# A minibinder for NADH-quinone oxidoreductase subunit C

The target is NADH-quinone oxidoreductase subunit C from Halobacteroidaceae.

Target sequence: MEVELLKDQITDSSLEVKPDDLIQVMKILKSDSELAFNYLSNLTAVDYEDYFEVVYHLTSLKYKNLLEVRVRIDYQDPTITSVVDIWSSADWQEREVYDLFGINFSNHPNLKRILLTEDFVGHPLRKDYEM

Starting binder sequence: SDERRALYDSVVEAKIDLMKAVAEGKDEDEIDKLIERYVELLQNLGVSDEALEKLKRMLRERAKIMLEYQ

Backbone model:
Amino acid sequence: MEVELLKDQITDSSLEVKPDDLIQVMKILKSDSELAFNYLSNLTAVDYEDYFEVVYHLTSLKYKNLLEVRVRIDYQDPTITSVVDIWSSADWQEREVYDLFGINFSNHPNLKRILLTEDFVGHPLRKDYEM
Amino acid sequence: SDERRALYDSVVEAKIDLMKAVAEGKDEDEIDKLIERYVELLQNLGVSDEALEKLKRMLRERAKIMLEYQ
Repeated sequence: MEVELLKDQITDSSLEVKPDDLIQVMKILKSDSELAFNYLSNLTAVDYEDYFEVVYHLTSLKYKNLLEVRVRIDYQDPTITSVVDIWSSADWQEREVYDLFGINFSNHPNLKRILLTEDFVGHPLRKDYEM
Repeated sequence: SDERRALYDSVVEAKIDLMKAVAEGKDEDEIDKLIERYVELLQNLGVSDEALEKLKRMLRERAKIMLEYQ
């Protein structure tokens, strides 16, 4: 992806990224000298019933800028590539989202429950969760 | 049940409120209140006190980094 095209896609400090483009885009957001988003401050998900939206808050500590990156993923096979190799602060946050929503972060080095017990059944923040 | 759905909705809302407050640079006391609210709701979901204490420490650390930016 061309860096200048990526910068043009940012609207109101927000960027929607397709799952297949995520890692390439996130590497550019971190490494480009004018973007320099060197810190992942927050990660969560929203259940829209037909799909999940994974929401990343990236911060450039150099420029004091915040960027929201949003990725829509399939509800039936909710998988997204881990960004832990780009920002180490993603490690625990991806486990939190996996634990509560059941979203799989591919290539995460240790994707298992971190809040709920291992014998807890299901992912309680899903809108289709039944206790 | 309606009570269970309300709890799930509250957990999601509390996390989003916390994320926004951190992003907006709200003061440390306000962020601490939002952390405590999120943690309280997770306790009602059945998260252990040990896991909640770790989560609080991590959330406070991330908020401090955002407030200091250096």

Every structure and change in binding described here is predicted, not measured.

## A23F and R62N

The binder's Ala23, in helix 1, rests against target Leu66, and its Arg62, in helix 3, against target Gln93. According to the structural model, A23F with R62N increases binding, and both substitutions are carried forward.

Phe23 spans target His57, Leu66 and Leu67, while Asn62 hydrogen-bonds to target Tyr39 and the Ser41 backbone. The ring probably covers surface that a methyl group cannot reach, though either substitution could account for the gain.

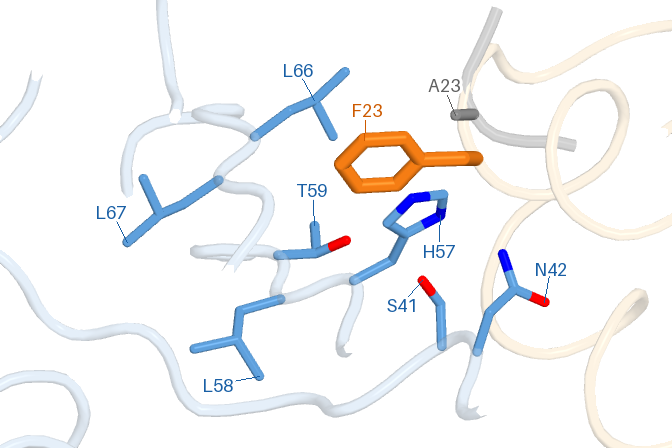
A23F near target His57, Leu66 and Leu67, with the old side chain gray, the new one orange and target residues blue. The close-ups each come from a single predicted structure, whose polar contacts are dashed; the text goes by what most predictions agree on, which may be fewer bonds.

## Y8K and I65V

In helix 1, Tyr8 lies against target Pro124, Leu125, Tyr129 and Met131; in helix 3, Ile65 touches target Tyr39. The model suggests that Y8K with I65V leaves affinity higher than before, making this the best design so far.

Lys8 keeps the Leu125 contact and hydrogen-bonds to the target backbone at Arg126 and Tyr129, while Val65 still meets Tyr39. This target loop may welcome a flexible donor for its carbonyls, but the substitutions are not tested separately.

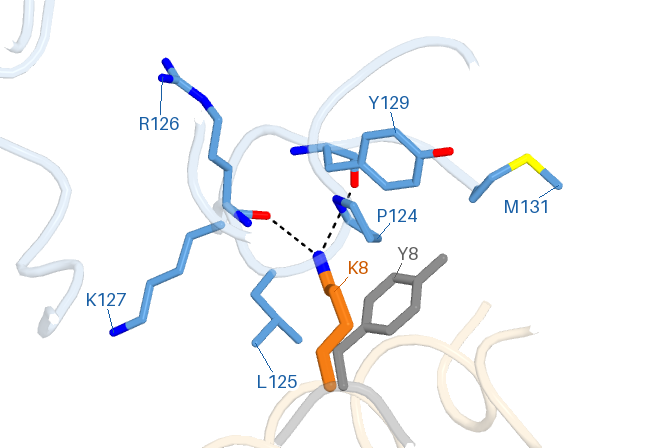
Y8K beside target Leu125, Arg126 and Tyr129.

## L45A and M58I

Leu45, in helix 2, contacts target Pro124, and Met58, in helix 3, contacts target Trp92 and Ile114. All told, the L45A/M58I variant is predicted to bind about as well as the best design so far, and is not kept.

Ala45 only grazes the target, and Ile58 retains Trp92 alone. The binder shifts, and its Arg5 forms a salt bridge with target Glu49, which may offset the lost packing.

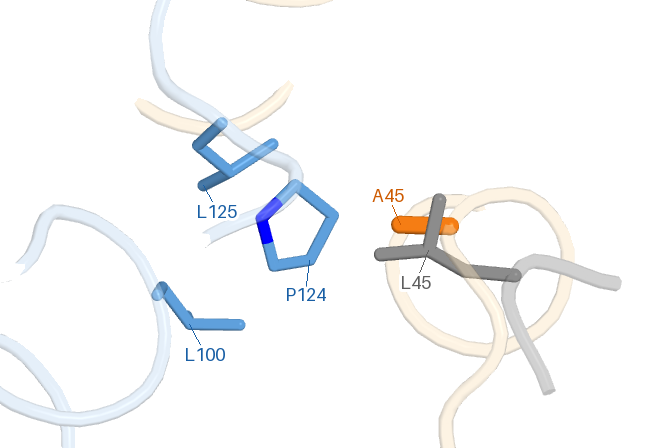
L45A near target Leu100, Pro124 and Leu125.

## F23L and Q70E

Phe23 covers target His57, Leu66 and Leu67, whereas Gln70, at the binder's end, hardly reaches target Lys64. Swapped into the best design so far, F23L and Q70E impair predicted binding and are set aside.

Leu23 keeps His57 and Leu66 but loses Leu67, and Glu70 forms no salt bridge with Lys64. Reduced coverage at position 23 is a likely cause, although the added charge may contribute.

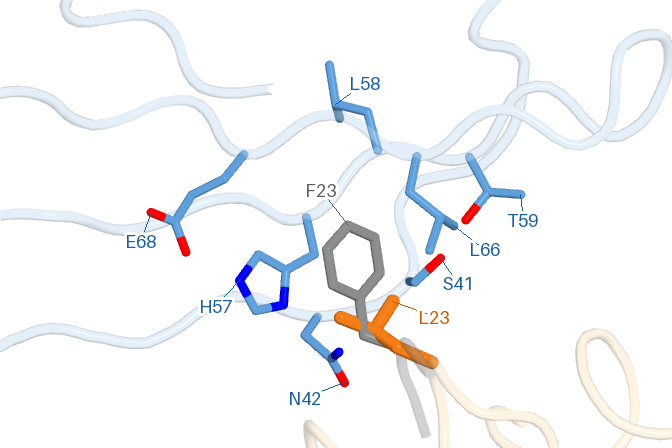
F23L beside target His57 and Leu66.

## K15L and Y69L

Lys15, in helix 1, forms a salt bridge with target Glu96, and Tyr69, in helix 3, leans on target Leu61. Together, K15L and Y69L seem to diminish modelled affinity, so neither is retained.

Leu69 contacts target Thr59 and Leu61, and its backbone hydrogen-bonds to target Lys64. Leu15, however, makes little contact and cannot pair with a carboxylate. Losing the salt bridge plausibly outweighs any gain at position 69.

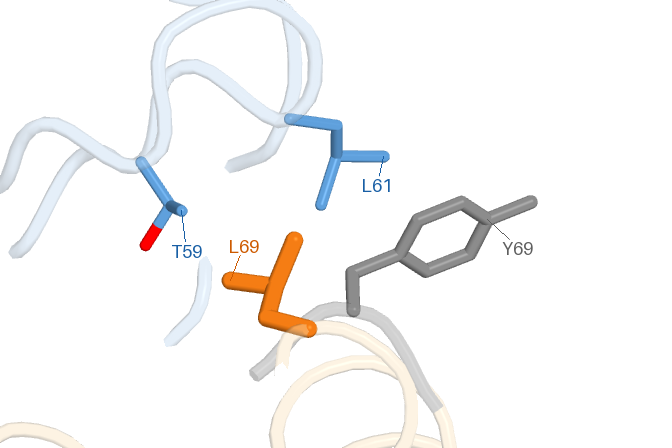
Y69L next to target Thr59 and Leu61.

## K8L and N62L

Lys8 hydrogen-bonds to the target backbone at Arg126 and Tyr129, and Asn62 to target Tyr39 and the Ser41 backbone. According to the structural model, K8L with N62L decreases binding, and the pair is dropped.

Leu8 lies against target Leu125 and Lys127, but Leu62 finds no lasting partner. The binder shifts, loosening the hold of its Met19. Leucine side chains cannot hydrogen-bond, which probably matters at one or both sites.

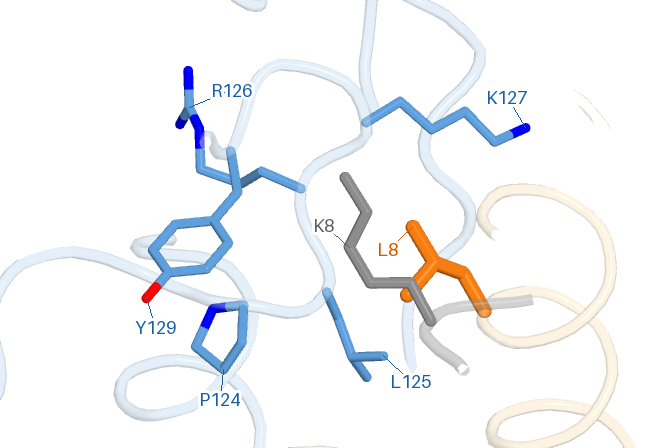
K8L alongside target Leu125, Arg126 and Lys127.

## L55A

Leu55, in helix 3, sits against target Trp92 and Leu115. The model suggests that L55A leaves affinity far lower than before, so leucine stays.

Ala55 loses Trp92 and scarcely reaches Leu115. This lone substitution isolates the position: leucine apparently fills a hydrophobic space between these target side chains that alanine leaves open.

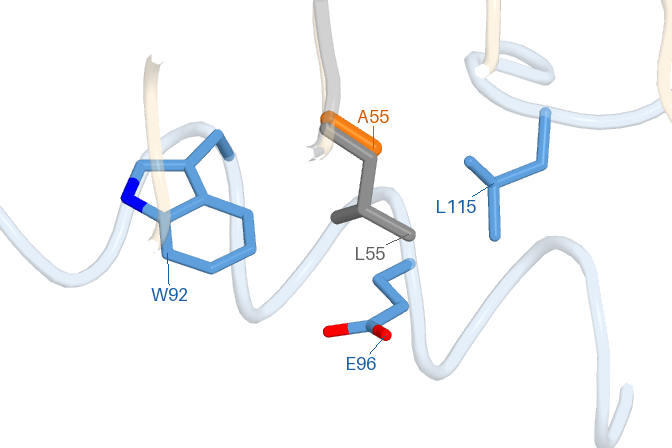
L55A near target Trp92 and Leu115.

## F23V and L55V

Phe23 engages target His57, Leu66 and Leu67, while Leu55 engages target Trp92 and Leu115. All told, the F23V/L55V variant is predicted to bind much more weakly, and is discarded.

Both valines merely brush the target, and the binder's Met19 loses contacts with target Asn42, Thr44 and His57. Valine is nonpolar but short, and less favorable in helices, so hydrophobicity without reach appears insufficient. The share of each substitution is unknown.

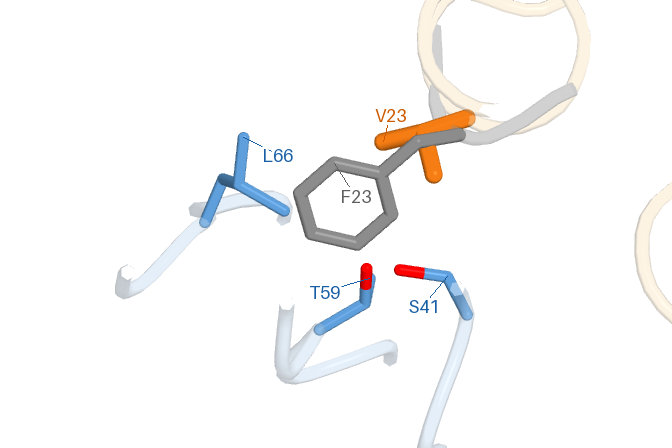
F23V near target Ser41, Thr59 and Leu66, with the earlier binder superimposed on the new pose.

## N62S

Asn62 hydrogen-bonds to target Tyr39 and the backbone of Ser41, against which it also rests. Introduced into the best design so far, N62S does not appreciably alter predicted binding, and asparagine remains.

Ser62 preserves the hydrogen bonds while giving up the packing against Ser41. A small hydroxyl group can apparently do the amide's work here.

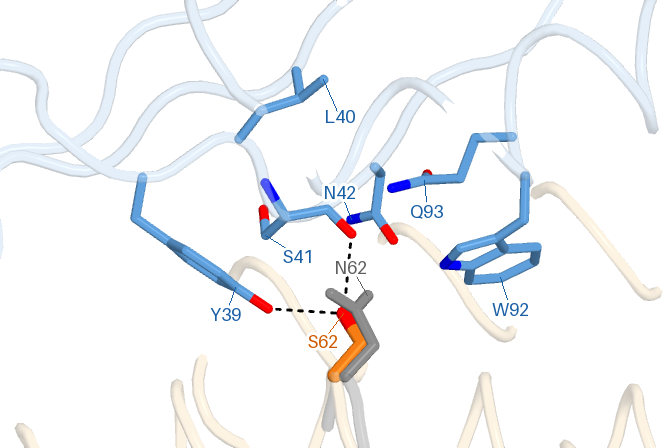
N62S beside target Tyr39 and Ser41.

## V22F and Y69H

Val22, in helix 1, just skims target Asn42, and Tyr69 touches target Leu61. V22F with Y69H seems to leave computed affinity essentially intact, and the pair is not adopted.

Phe22 now rests on Asn42 and His69 keeps Leu61, but the binder's Met19 loses its backbone hydrogen bond to Asn42. The gains and losses may cancel.

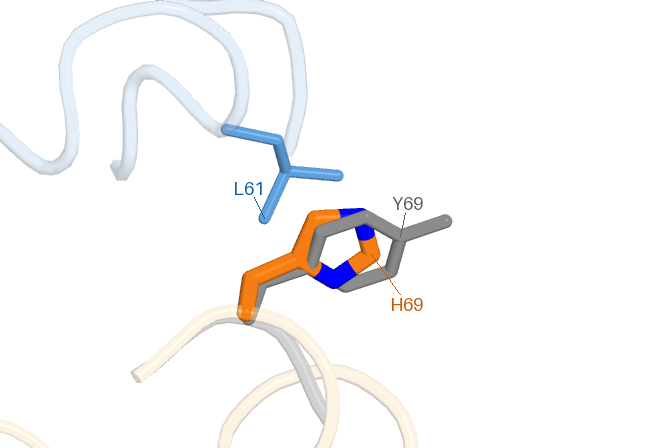
Y69H next to target Leu61.

## L42M

The binder's Leu42, in helix 2, makes only glancing contact with target Leu100 and Leu115. According to the structural model, L42M greatly decreases binding, and it is rejected.

Met42 settles against Leu100, but the binder's Leu55 parts from target Trp92, as also happens with L55A. The branched leucine may hold neighboring side chains in place, so a residue with little direct contact can still matter.

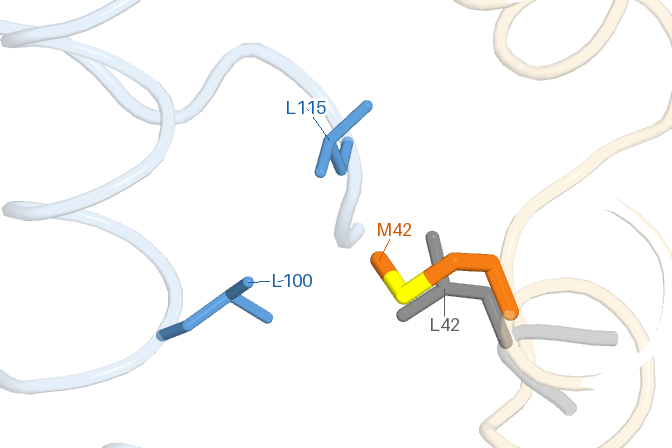
L42M near target Leu100 and Leu115.

## F23L and N62D

Phe23 lies across target His57, Leu66 and Leu67, and Asn62 hydrogen-bonds to target Tyr39 and Ser41. The model suggests that F23L with N62D leaves affinity far lower, and neither is carried forward.

Leu23 now contacts target Thr59 instead, and Asp62 loses the hydrogen bonds. Aspartate resembles asparagine in shape, but its charged side chain has no donor and is costly to bury. That may explain why the loss exceeds that of F23L with Q70E.

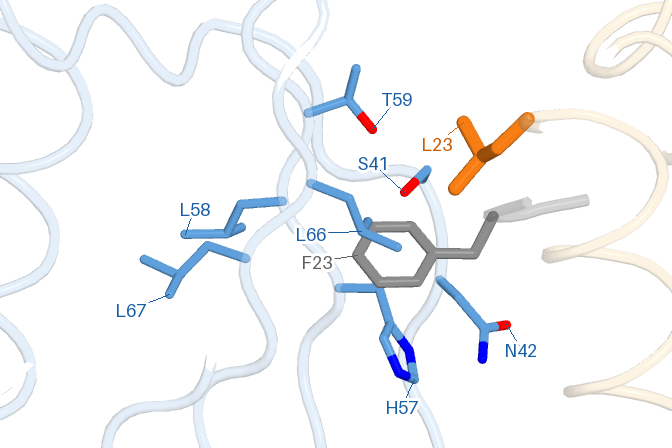
F23L among target His57, Thr59, Leu66 and Leu67.

## A51I

Ala51, in helix 3, touches target Leu115. All told, the A51I variant is expected to bind more weakly, so alanine is kept.

Ile51 still meets Leu115, while the binder's Met58 loses target Ile114. The bulkier side chain may disturb a close fit, although contacts also appear elsewhere and the pattern does not fully explain the decline.

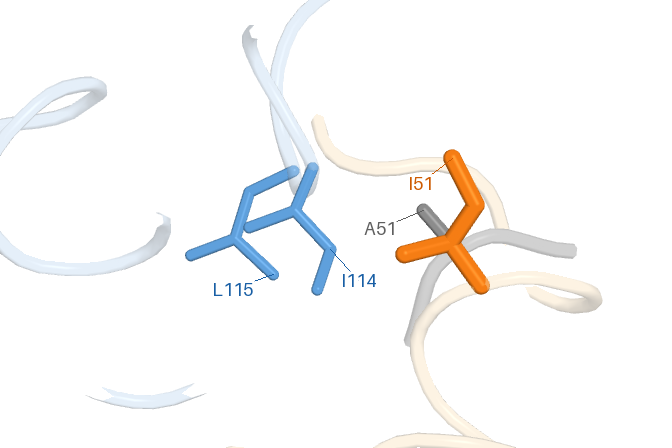
A51I beside target Ile114 and Leu115.

## K8E and N62R

Lys8 hydrogen-bonds to the backbone of target Arg126 and Tyr129, and Asn62 to target Tyr39 and Ser41. Swapped into the best design so far, K8E and N62R leave predicted binding about the same, and are not retained.

Glu8 forms a salt bridge with target Lys127, and Arg62 hydrogen-bonds to target Tyr39 and the Leu40 backbone. The binder shifts, and its Phe23 loses target His57. Alternative polar partners probably compensate for those given up.

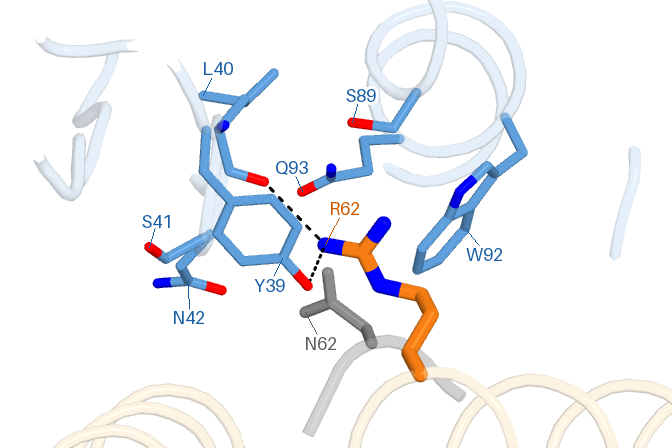
N62R near target Tyr39, Leu40 and Trp92.

## K8R

Lys8 rests on target Leu125 while hydrogen-bonding to the backbone at Arg126 and Tyr129. K8R seems to enhance predicted affinity, and the variant becomes the best design so far.

Arg8 lies along both Leu125 and Lys127 of the target and hydrogen-bonds to the Lys127 backbone. The longer side chain plausibly combines the packing seen with leucine and the backbone bonding seen with lysine.

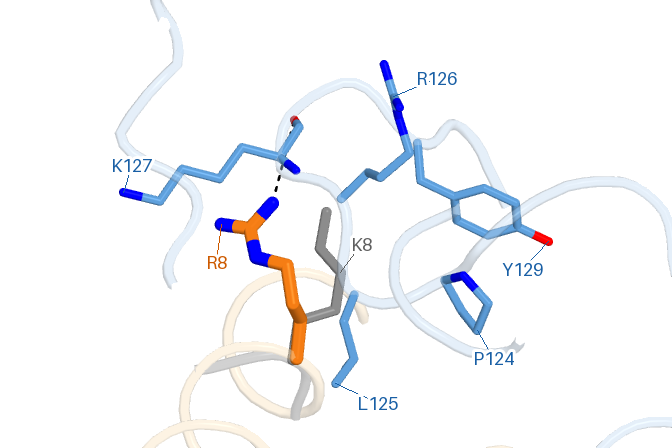
K8R alongside target Leu125, Lys127 and Tyr129.

## V11P and F23N

In helix 1, Val11 touches target Leu125, and Phe23 covers target His57, Leu66 and Leu67. According to the structural model, V11P with F23N sharply decreases binding, and both are dropped.

Pro11 still meets Leu125, but the binder's Arg8 loses its packing. Asn23 hydrogen-bonds to His57 and touches Leu66, yet misses Leu67. Proline may distort the helix, and asparagine offers little nonpolar surface; either could drive the loss.

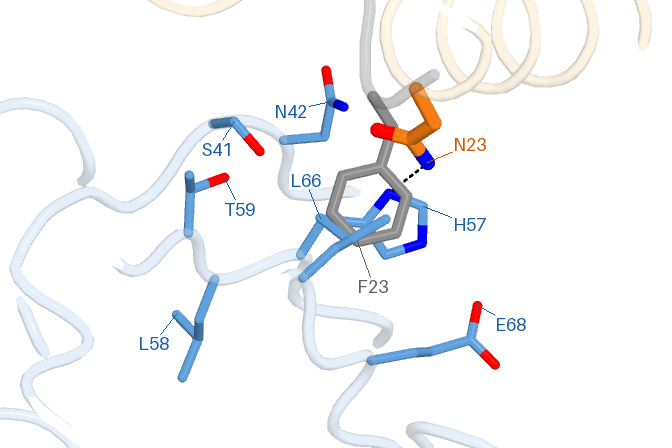
F23N beside target His57 and Leu66.

## What the target asks of a binder

The best design overall carries Y8R, A23F, R62N and I65V, and is predicted to bind far better than the starting design.

Final binder sequence: SDERRALRDSVVEAKIDLMKAVFEGKDEDEIDKLIERYVELLQNLGVSDEALEKLKRMLRENAKVMLEYQ

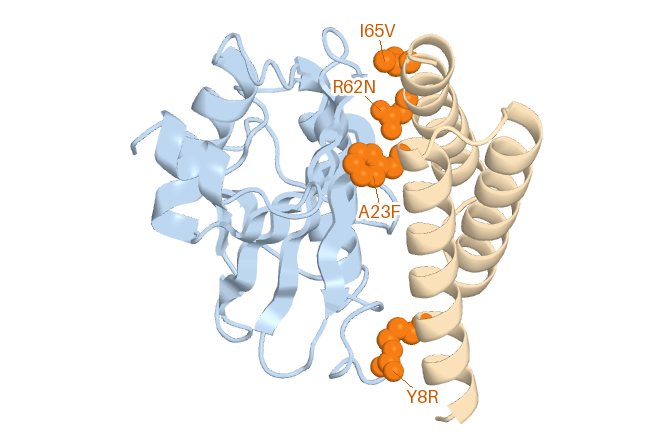
The final complex, with the target pale blue, the binder pale orange and side chains that differ from the start as orange spheres.

The predictions favor nonpolar side chains sized to their sites. Single substitutions support the binder's Leu55 against target Trp92 and Leu115, a small Ala51 beside Leu115, and leucine over methionine at binder position 42. Paired substitutions consistently point to an aromatic Phe23 over target His57, Leu66 and Leu67.

Among the polar positions, the predictions favor arginine at 8, where it can lie along the target loop and hydrogen-bond to its backbone. Position 62 suits a hydrogen-bond donor such as asparagine or serine, facing target Tyr39 and Ser41. Lys15 appears worth keeping opposite target Glu96, although it is never changed alone.

The computed outcomes argue against shortening position 55 or enlarging position 51. Less directly, they discourage smaller residues at 23, leucine or aspartate at 62, and proline within helix 1. Even a substitution that adds a contact can lower predicted affinity when packing elsewhere is lost.